Nanobody design against a Legionella STAS-like domain protein

The target is a STAS-like domain-containing protein from Legionella: MTSFKINLKDMIASEPSRASAVNIRKEILNLLKVYDTVQLDLKNVNFTPSVADEIIGVLATELGAVIFKQKIHLINVSESQKALMSHVVARRLINSEKSFHKL

The starting binder is a nanobody (numbered sequentially, not by an antibody scheme): DVQLVESGGGLVQPGGSLRLSCAASGRTFSIVYMGWFRQAPGKEREFVVAIDPFINFDDAVSLEGRFTISRDNAKNTVYLQINSLRPEDTAVYYCASVRRPLASLRIRVSEADYWGQGTLVTVSS

A model of the two together, with the target as the first chain:
Amino acid sequence: MTSFKINLKDMIASEPSRASAVNIRKEILNLLKVYDTVQLDLKNVNFTPSVADEIIGVLATELGAVIFKQKIHLINVSESQKALMSHVVARRLINSEKSFHKL
Amino acid sequence: DVQLVESGGGLVQPGGSLRLSCAASGRTFSIVYMGWFRQAPGKEREFVVAIDPFINFDDAVSLEGRFTISRDNAKNTVYLQINSLRPEDTAVYYCASVRRPLASLRIRVSEADYWGQGTLVTVSS
């Protein structure tokens, strides 16, 4: 089982934007073509809701719930950022399920 | 309907450890979050920790690192590992679940949709 760790602070310019968020997400997807899992290190990283959604929320939608949980690991996430990540992912994945047969 | 059944409580010495289980049955695909609460005698029920169904955070711990939550999706079971037990941890431990997304992983008592019957943990000398 192979894993690659991304230090997100190193990938983010001093002012993260939606455009930079899209590029980060694409890089994560490219890494998953090579590695079994990708660890996203959020030490000293505080995303806005729009950036968090563009990186993590959209990533969860593109991978689907099972693959996202299996292959994407978030580490060193502050409590406020955990709440944000949970919100953006839950909104996307639960709304997607509401489009089909629901809970 | 979802049924939650806790187990694993008991009498333990200070500094000891226990692992609580919460088995979910019924319409379990409707559950978004699961978590643990506890209620000491004469006190209000309080939140302990919850687990995210979609995100692997790799460090889901609570209470100074003494309480660790985990989930076995194949068994629809959530576990609470309780280490370094203290007399103030004596309480009935409840499993709870929520059907809708919340703005926080910290589940309020009013937000829980389903509750188990509870399992008693007693820490004595």
């Amino acid at each position: 089982m192979t894993s690659f760790k991304i230090n997100l602070k190193d990938m983010i310019a001093s002012e993260p934007s939606r455009a930079s968020a899209v590029n980060i997400r694409k890089e994560i997807l490219n890494l998953l073509k090579v590695y079994d899992t990708v660890q996203l290190d959020l030490k000293n990283v505080n995303f806005t809701p729009s950036v968090a959604d563009e990186i993590i929320g959209v990533l969860a939608t593109e991978l689907g719930a099972v693959i996202f949980k299996q292959k994407i690991h978030l580490i060193n996430v502050s409590e406020s950022q955990k709440a944000l990540m949970s919100h953006v992912v839950a909104r996307r994945l639960i709304n997607s399920e509401k489009s089909f047969h629901k809970l | 309907d979802v049924q939650l059944v806790e187990s694993g409580g008991g009498l333990v010495q200070p500094g000891g450890s226990l692992r609580l289980s919460c088995a979910a049955s019924g319409r379990t695909f409707s559950i978004v979050y699961m978590g643990w609460f506890r209620q000491a005698p004469g006190k209000e029920r309080e939140f302990v920790v919850a687990i995210d169904p979609f995100i692997n955070f790799d460090d889901a711990v609570s209470l100074e690192g003494r309480f660790t939550i985990s989930r076995d999706n194949a068994k629809n079971t959530v576990y609470l590992q309780i280490n370094s037990l203290r007399p103030e941890d004596t309480a009935v431990y409840y499993c709870a679940s929520v059907r809708r997304p919340l703005a926080s992983l910290r589940i309020r008592v009013s937000e829980a949709d389903y509750w188990g019957q509870g399992t008693l943990v007693t820490v004595s000398s």

All structures and binding outcomes here are computed, not measured.

1. Does valine in place of the binder's Phe57 make a stronger or weaker binder than the parent sequence (the best design so far)? Prediction: a weaker one. In CDR2, Phe57 rests against the target's Leu74, Val77, Lys82 and Met85. The variant cannot be placed reliably, perhaps because valine covers too little of this largely nonpolar patch.

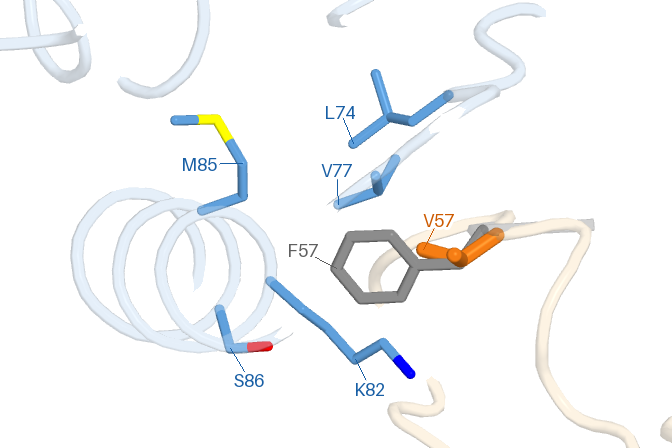
Valine in place of Phe57 near target Leu74, Val77, Lys82 and Met85, with the old side chain gray, the new one orange and target residues blue. Here and below, any dashes link polar atoms that lie close in one sampled model; only those that persist from model to model count as bonds in the text.

2. Do serine in place of Phe29, asparagine in place of Asp52 and leucine in place of Phe54 weaken the interaction? Prediction: yes, they weaken it. Phe29 (CDR1) has no consistent partner. In CDR2, Asp52 hydrogen-bonds to target Lys69 and Ser86, while Phe54 covers target Ala65, Val89, Ala90, Leu93 and Ile94. Losing that ring could matter, but the variant's placement is uncertain and no substitution is isolated.

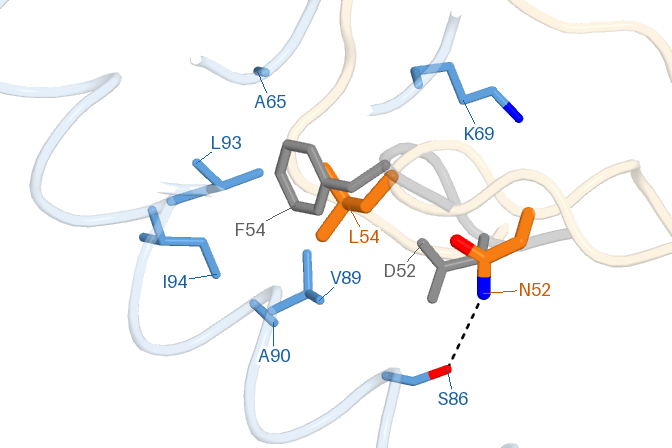
Leucine in place of Phe54 and asparagine in place of Asp52, with target Lys69, Ser86, Val89 and Leu93.

3. Will threonine in place of Phe29, glycine in place of Tyr33 and leucine in place of Phe57 let the binder engage more strongly? Prediction: no, far less strongly. Tyr33 (CDR1) only grazes target Ser86 and Ala90, so Phe57 is the main contact altered. No dependable complex emerges, and removing aromatic rings may cost loop support as well as contact.

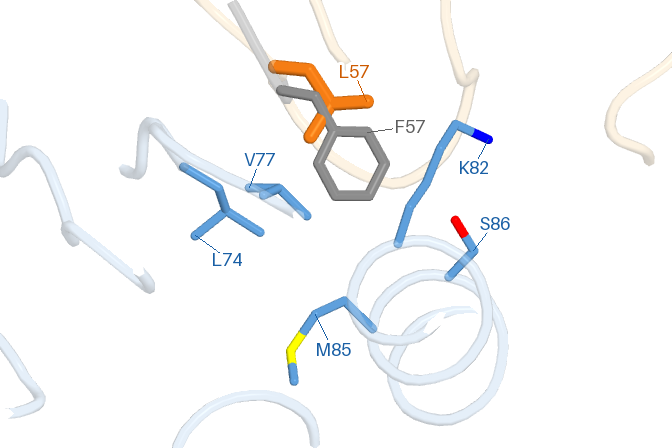
Leucine in place of Phe57, with target Leu74, Val77, Lys82 and Met85.

4. Is the variant with lysine in place of Phe57 and tyrosine in place of Asp58 a stronger or weaker binder? Prediction: a much weaker one. Asp58 (CDR2) ordinarily touches target Ile75. The new arrangement is unresolved, but lysine would plausibly bring an unwelcome positive charge to the nonpolar patch beside target Lys82.

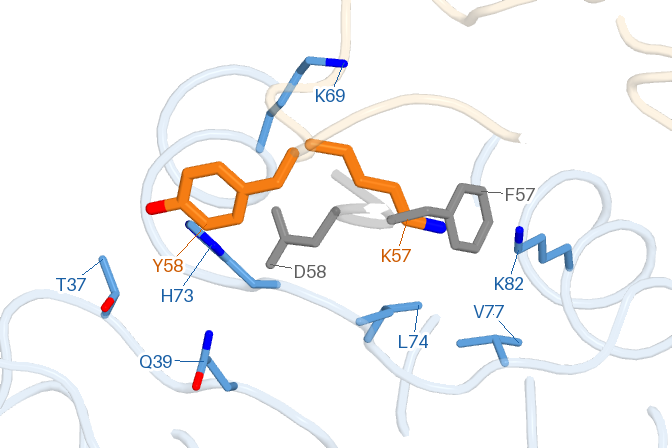
Lysine in place of Phe57 and tyrosine in place of Asp58, overlaid on the parent's pose near target His73, Leu74 and Lys82.

5. Do serine in place of Tyr33, leucine in place of Phe54 and glutamate in place of Asp58 weaken the interaction? Prediction: yes, it weakens. Glutamate keeps the charge at 58, whereas the other substitutions remove rings facing the target helix around Ala90. That may explain the decline, though the modelled complex is too uncertain to tell.

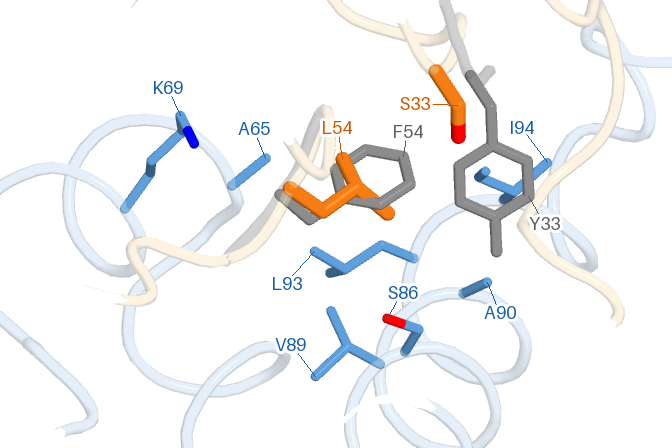
Leucine in place of Phe54 and serine in place of Tyr33, with target Ser86, Val89, Ala90 and Leu93.

6. Will tyrosine in place of Arg27, glutamate in place of Phe54 and leucine in place of Ile55 strengthen engagement? Prediction: no, it is far weaker. Arg27 (CDR1) has no regular contact, while Ile55 (CDR2) nestles against target Leu74, Met85 and Val89. The variant finds no convincing fit. Glutamate is a likely suspect, since burying a charge against nonpolar side chains is costly.

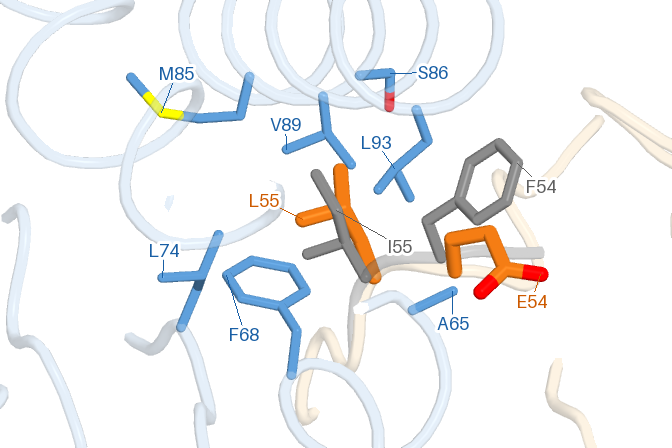
Glutamate in place of Phe54 and leucine in place of Ile55, with target Leu74, Met85, Val89 and Leu93.

7. Do tryptophan in place of Phe29, serine in place of Phe54 and valine in place of Asn56 give a stronger or weaker binder? Prediction: a far weaker one. Asn56 (CDR2) lies against target His73 and pairs backbone to backbone with target Leu74. The variant's position is unclear, but valine could disturb that pairing, and serine offers little of Phe54's nonpolar surface.

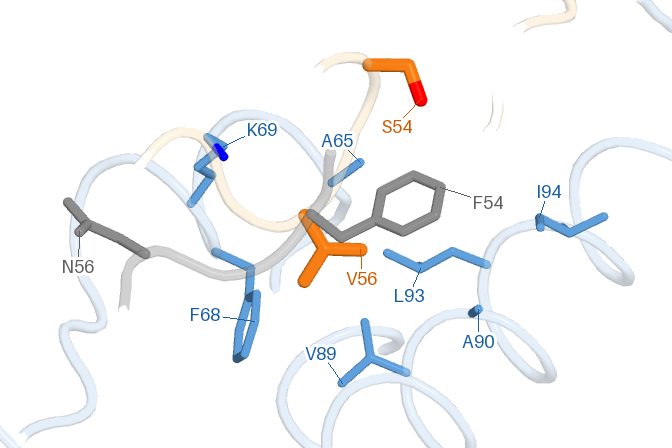
Serine in place of Phe54 and valine in place of Asn56, overlaid on the parent's pose near target Lys69, Val89 and Leu93.

8. Does tryptophan in place of both Phe54 and Asn56 weaken the interaction? Prediction: yes, greatly. No trustworthy complex forms. Position 54 stays aromatic, but these larger rings may crowd the loop where it meets the target's helices and strand.

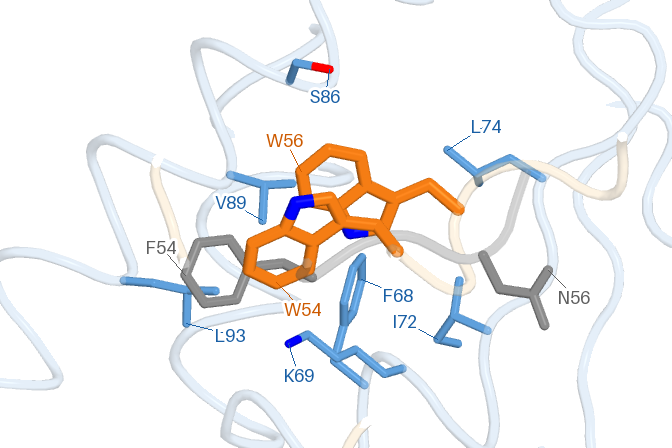
Tryptophan in place of Phe54 and Asn56, with target Phe68, Lys69, Leu74 and Val89.

9. Will glutamate in place of Asp52, asparagine in place of Pro53 and glutamine in place of Leu105 let the binder engage more strongly? Prediction: yes, more strongly. Glu52 keeps the backbone hydrogen bond to target Lys69, and Asn53 adds one where proline only brushed it. Gln105 (CDR3) retains leucine's contact with target Lys82. Binder Tyr33 takes over hydrogen bonding to target Ser86 from position 52, and Phe29 reaches target Glu97, although Pro101 leaves target Ile94. Replacing rigid proline may help CDR2 settle, but the credit is shared. This variant becomes the parent sequence.

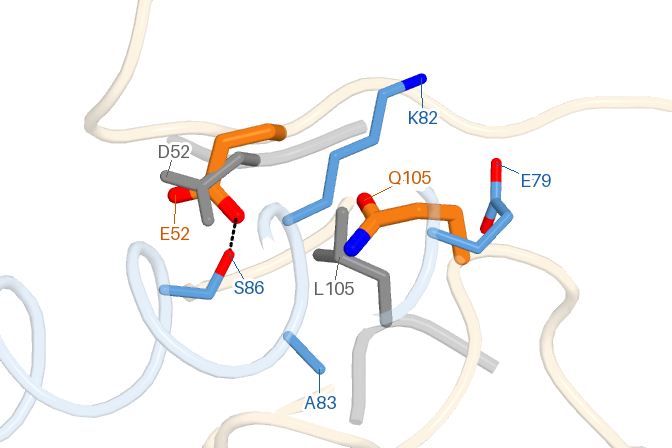
Glutamine in place of Leu105 and glutamate in place of Asp52, with target Glu79, Lys82, Ala83 and Ser86.

10. Do phenylalanine in place of Asp58 and histidine in place of Gln105 make a stronger or weaker binder? Prediction: a weaker one. Phe58 touches target His73 and Ile75 but lacks the backbone pairing with target Leu74 that Asp58 now makes. His105 trades target Lys82 for Glu79, and binder Glu52 loses its bond to target Lys69. The lost hydrogen bonds may outweigh the new ring contacts.

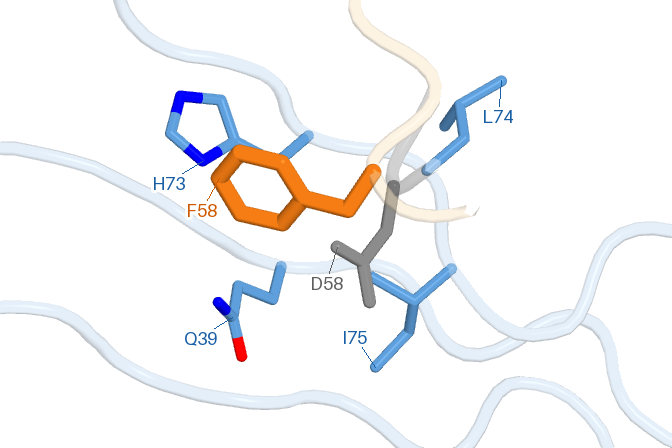
Phenylalanine in place of Asp58, with target Gln39, His73, Leu74 and Ile75.

11. Does glycine in place of Arg27 weaken the interaction? Prediction: no, it is essentially unaffected. Neither residue holds a lasting contact with the target, which probably explains the tolerance, even though the salt bridge from binder Asp59 to target Lys82 disappears. The parent sequence is retained.

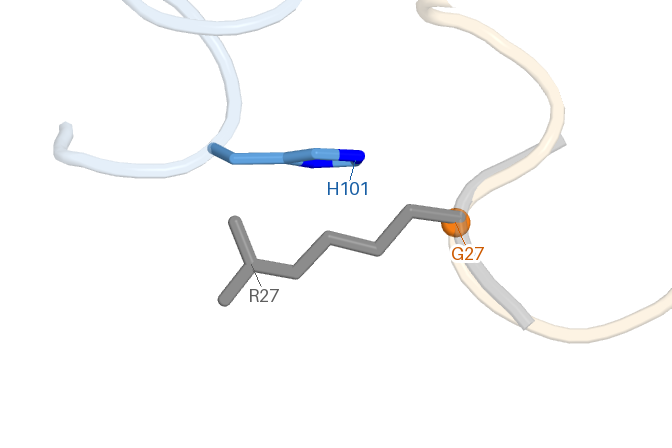
Glycine in place of Arg27, with target His101.

12. Will methionine in place of Ile55 and lysine in place of Arg100 strengthen engagement? Prediction: yes, greatly. Met55 keeps target Met85 and Val89, leaves Leu74, and gains Phe68 and Ser86. Lys100 (CDR3) skims target Glu97, where arginine had no stable partner. The binder repositions, and Asn53 and Asn56 gain hydrogen bonds to target Lys69 while those of Tyr33 and Glu52 lapse. Flexible, unbranched methionine plausibly fits deeper between the target's helices, though it is not tested alone. Both substitutions enter the parent sequence.

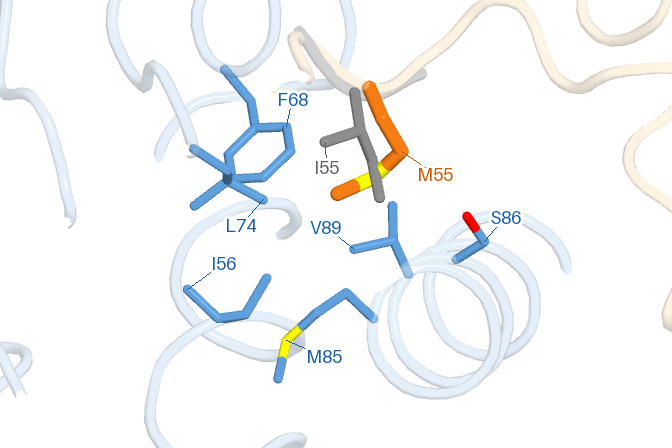
Methionine in place of Ile55, with target Phe68, Leu74, Met85, Ser86 and Val89.

13. Is the variant with tyrosine in place of both Phe54 and Asp58, and serine in place of Asp59, a stronger or weaker binder? Prediction: a far weaker one. In the parent, Asp58 hydrogen-bonds to the target's backbone at Leu74 and Asn76, and Asp59 forms a salt bridge with target Lys82. The variant has no credible placement. Removing both acids while adding a hydroxyl near nonpolar target Val89 and Leu93 may be too disruptive.

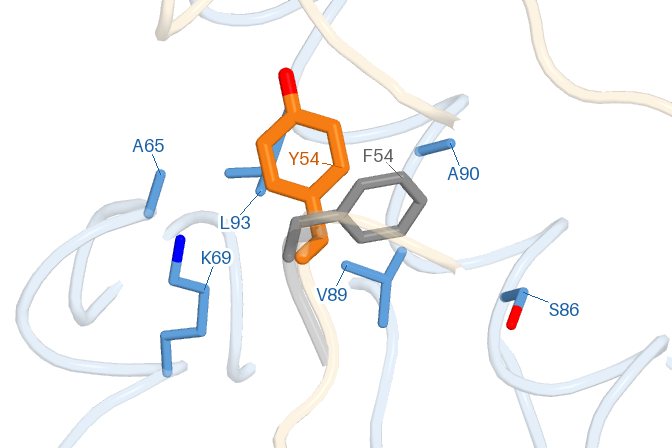
Tyrosine in place of Phe54, with target Ser86, Val89, Ala90 and Leu93.

14. Do leucine in place of Tyr33, tryptophan in place of Met55 and serine in place of Asn56 weaken the interaction? Prediction: yes, severely. Tyr33 is peripheral, but Met55 sits centrally and Asn56 hydrogen-bonds to target Lys69, His73 and Leu74. The complex is poorly defined, so an oversized tryptophan or a serine too short for the side-chain bonds remain only possibilities.

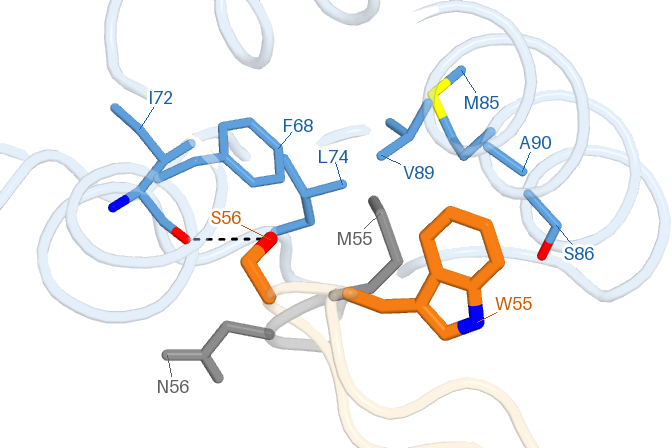
Tryptophan in place of Met55 and serine in place of Asn56, with target Phe68, Leu74, Met85 and Val89.

15. Will lysine in place of Asn53 and alanine in place of Asp59 let the binder engage more strongly? Prediction: no, much less strongly. The binder moves, and Lys53 forms a salt bridge with target Glu97 while keeping only the backbone bond to target Lys69. Ala59 loses aspartate's hold on target Lys82. The new charge pair apparently cannot offset the losses around the target's lysines.

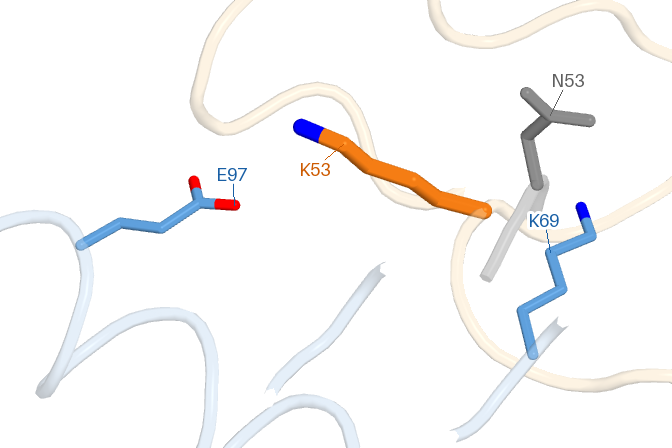
Lysine in place of Asn53, with target Lys69 and Glu97.

16. Does arginine in place of Met55 give a stronger or weaker binder? Prediction: a far weaker one. Although the variant cannot be positioned with certainty, this lone substitution is informative. The pocket lined by target Phe68, Met85 and Val89 probably cannot accommodate a bulky, charged group.

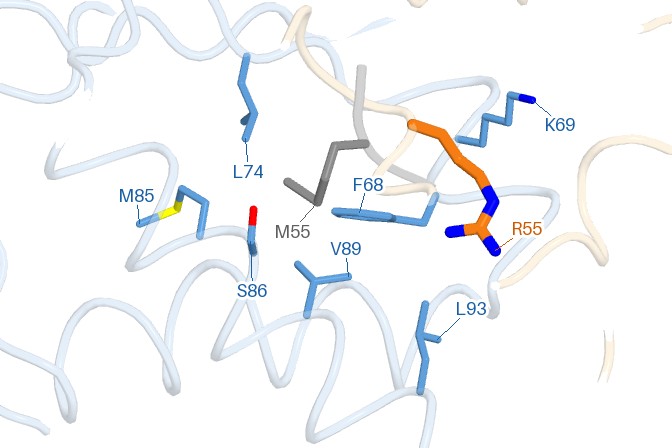
Arginine in place of Met55, with target Phe68, Leu74, Met85 and Val89.

17. Does leucine in place of Phe57 weaken the interaction? Prediction: yes, sharply. Leucine keeps target Leu74 but loses Val77, Lys82 and Met85. The binder sits differently, and its Met55 parts from target Phe68. Since valine also fares worse here, the patch seems to need a broad, flat ring rather than just any hydrophobic side chain.

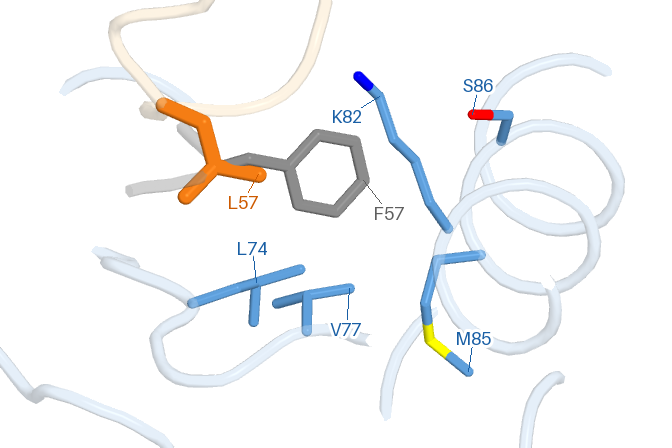
Leucine in place of Phe57, with target Leu74, Val77, Lys82 and Met85.

18. Will tyrosine in place of Phe54 and glutamate in place of Asp58 strengthen engagement? Prediction: no, it is much weaker. Tyr54 keeps target Val89, Ala90 and Leu93, exchanging Ser86 for Ala65. Glu58 hydrogen-bonds to target Gln39 and His73 instead of Asn76. As the binder readjusts, Asn53 and Asp59 lose hydrogen bonds to target Lys69 and Lys82, respectively. These mixed changes do not readily explain so large a drop.

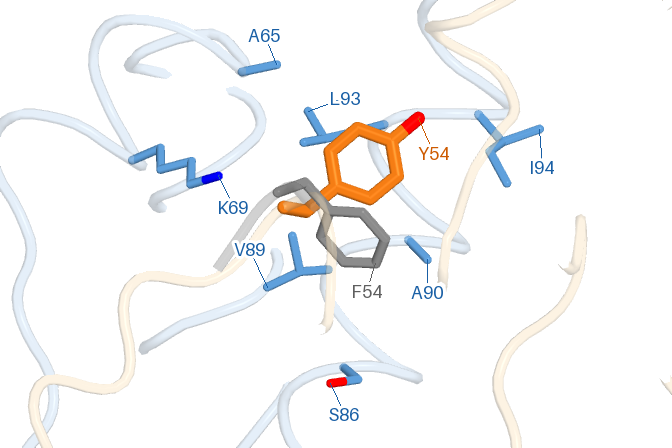
Tyrosine in place of Phe54, with target Ala65, Val89, Ala90 and Leu93.

19. Does phenylalanine in place of Pro101 make a stronger or weaker binder? Prediction: a stronger one. In CDR3, proline touches target Leu93, Ile94 and Glu97. Phenylalanine keeps Leu93 and Ile94 and swaps Glu97 for Ala65 and Ala90, probably burying more nonpolar surface. The gain comes despite binder Phe54, Asn56 and Phe57 losing contacts with target Leu93, Leu74 and Val77, respectively. The substitution is kept.

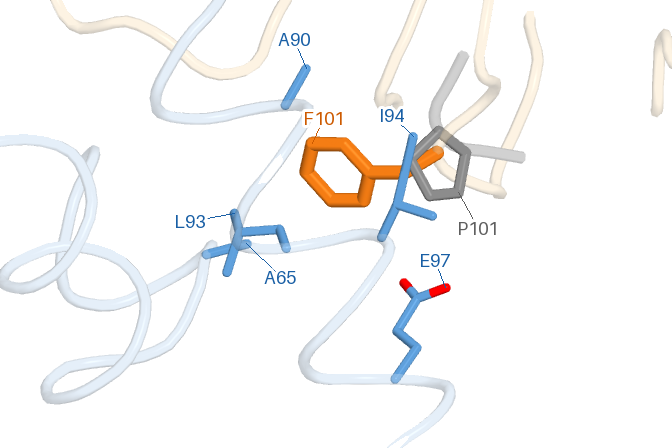
Phenylalanine in place of Pro101, with target Ala65, Ala90, Leu93, Ile94 and Glu97.

The best design overall carries Glu52, Asn53, Met55, Lys100, Phe101 and Gln105. It has a confidently modelled interface and is predicted to bind far more strongly than the starting nanobody.

Its sequence is: DVQLVESGGGLVQPGGSLRLSCAASGRTFSIVYMGWFRQAPGKEREFVVAIENFMNFDDAVSLEGRFTISRDNAKNTVYLQINSLRPEDTAVYYCASVRKFLASQRIRVSEADYWGQGTLVTVSS

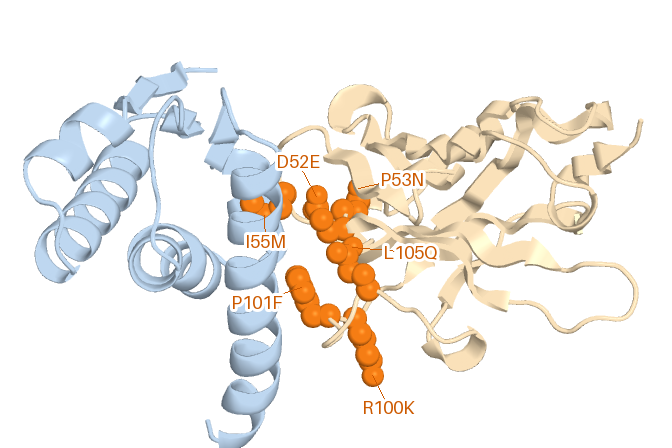
The final complex, with the target pale blue, the binder pale orange and side chains that differ from the start as orange spheres.

The predictions favor a binder that covers the target's nonpolar helical surface with CDR2, assisted by CDR3. They favor phenylalanine at binder position 57 against target Leu74 and Lys82, and at 101 against target Ala65, Ala90, Leu93 and Ile94. At 55, a flexible nonpolar chain such as methionine suits target Phe68, Met85 and Val89. Phenylalanine also appears preferred at 54, over target Val89 and Ala90, although it is only ever replaced alongside other residues.

Around this core, the predictions favor small polar residues: binder Asn53 and Asn56 for hydrogen bonds to target Lys69, with Asn56 also reaching His73, and aspartates at 58 and 59 near target Lys82. That evidence likewise comes from combined substitutions. The clearest things to avoid are arginine at 55 and smaller aliphatic side chains at 57. More tentatively, avoid charges at 54 and 57, tryptophan at 54 through 56, and aromatic rings at 58.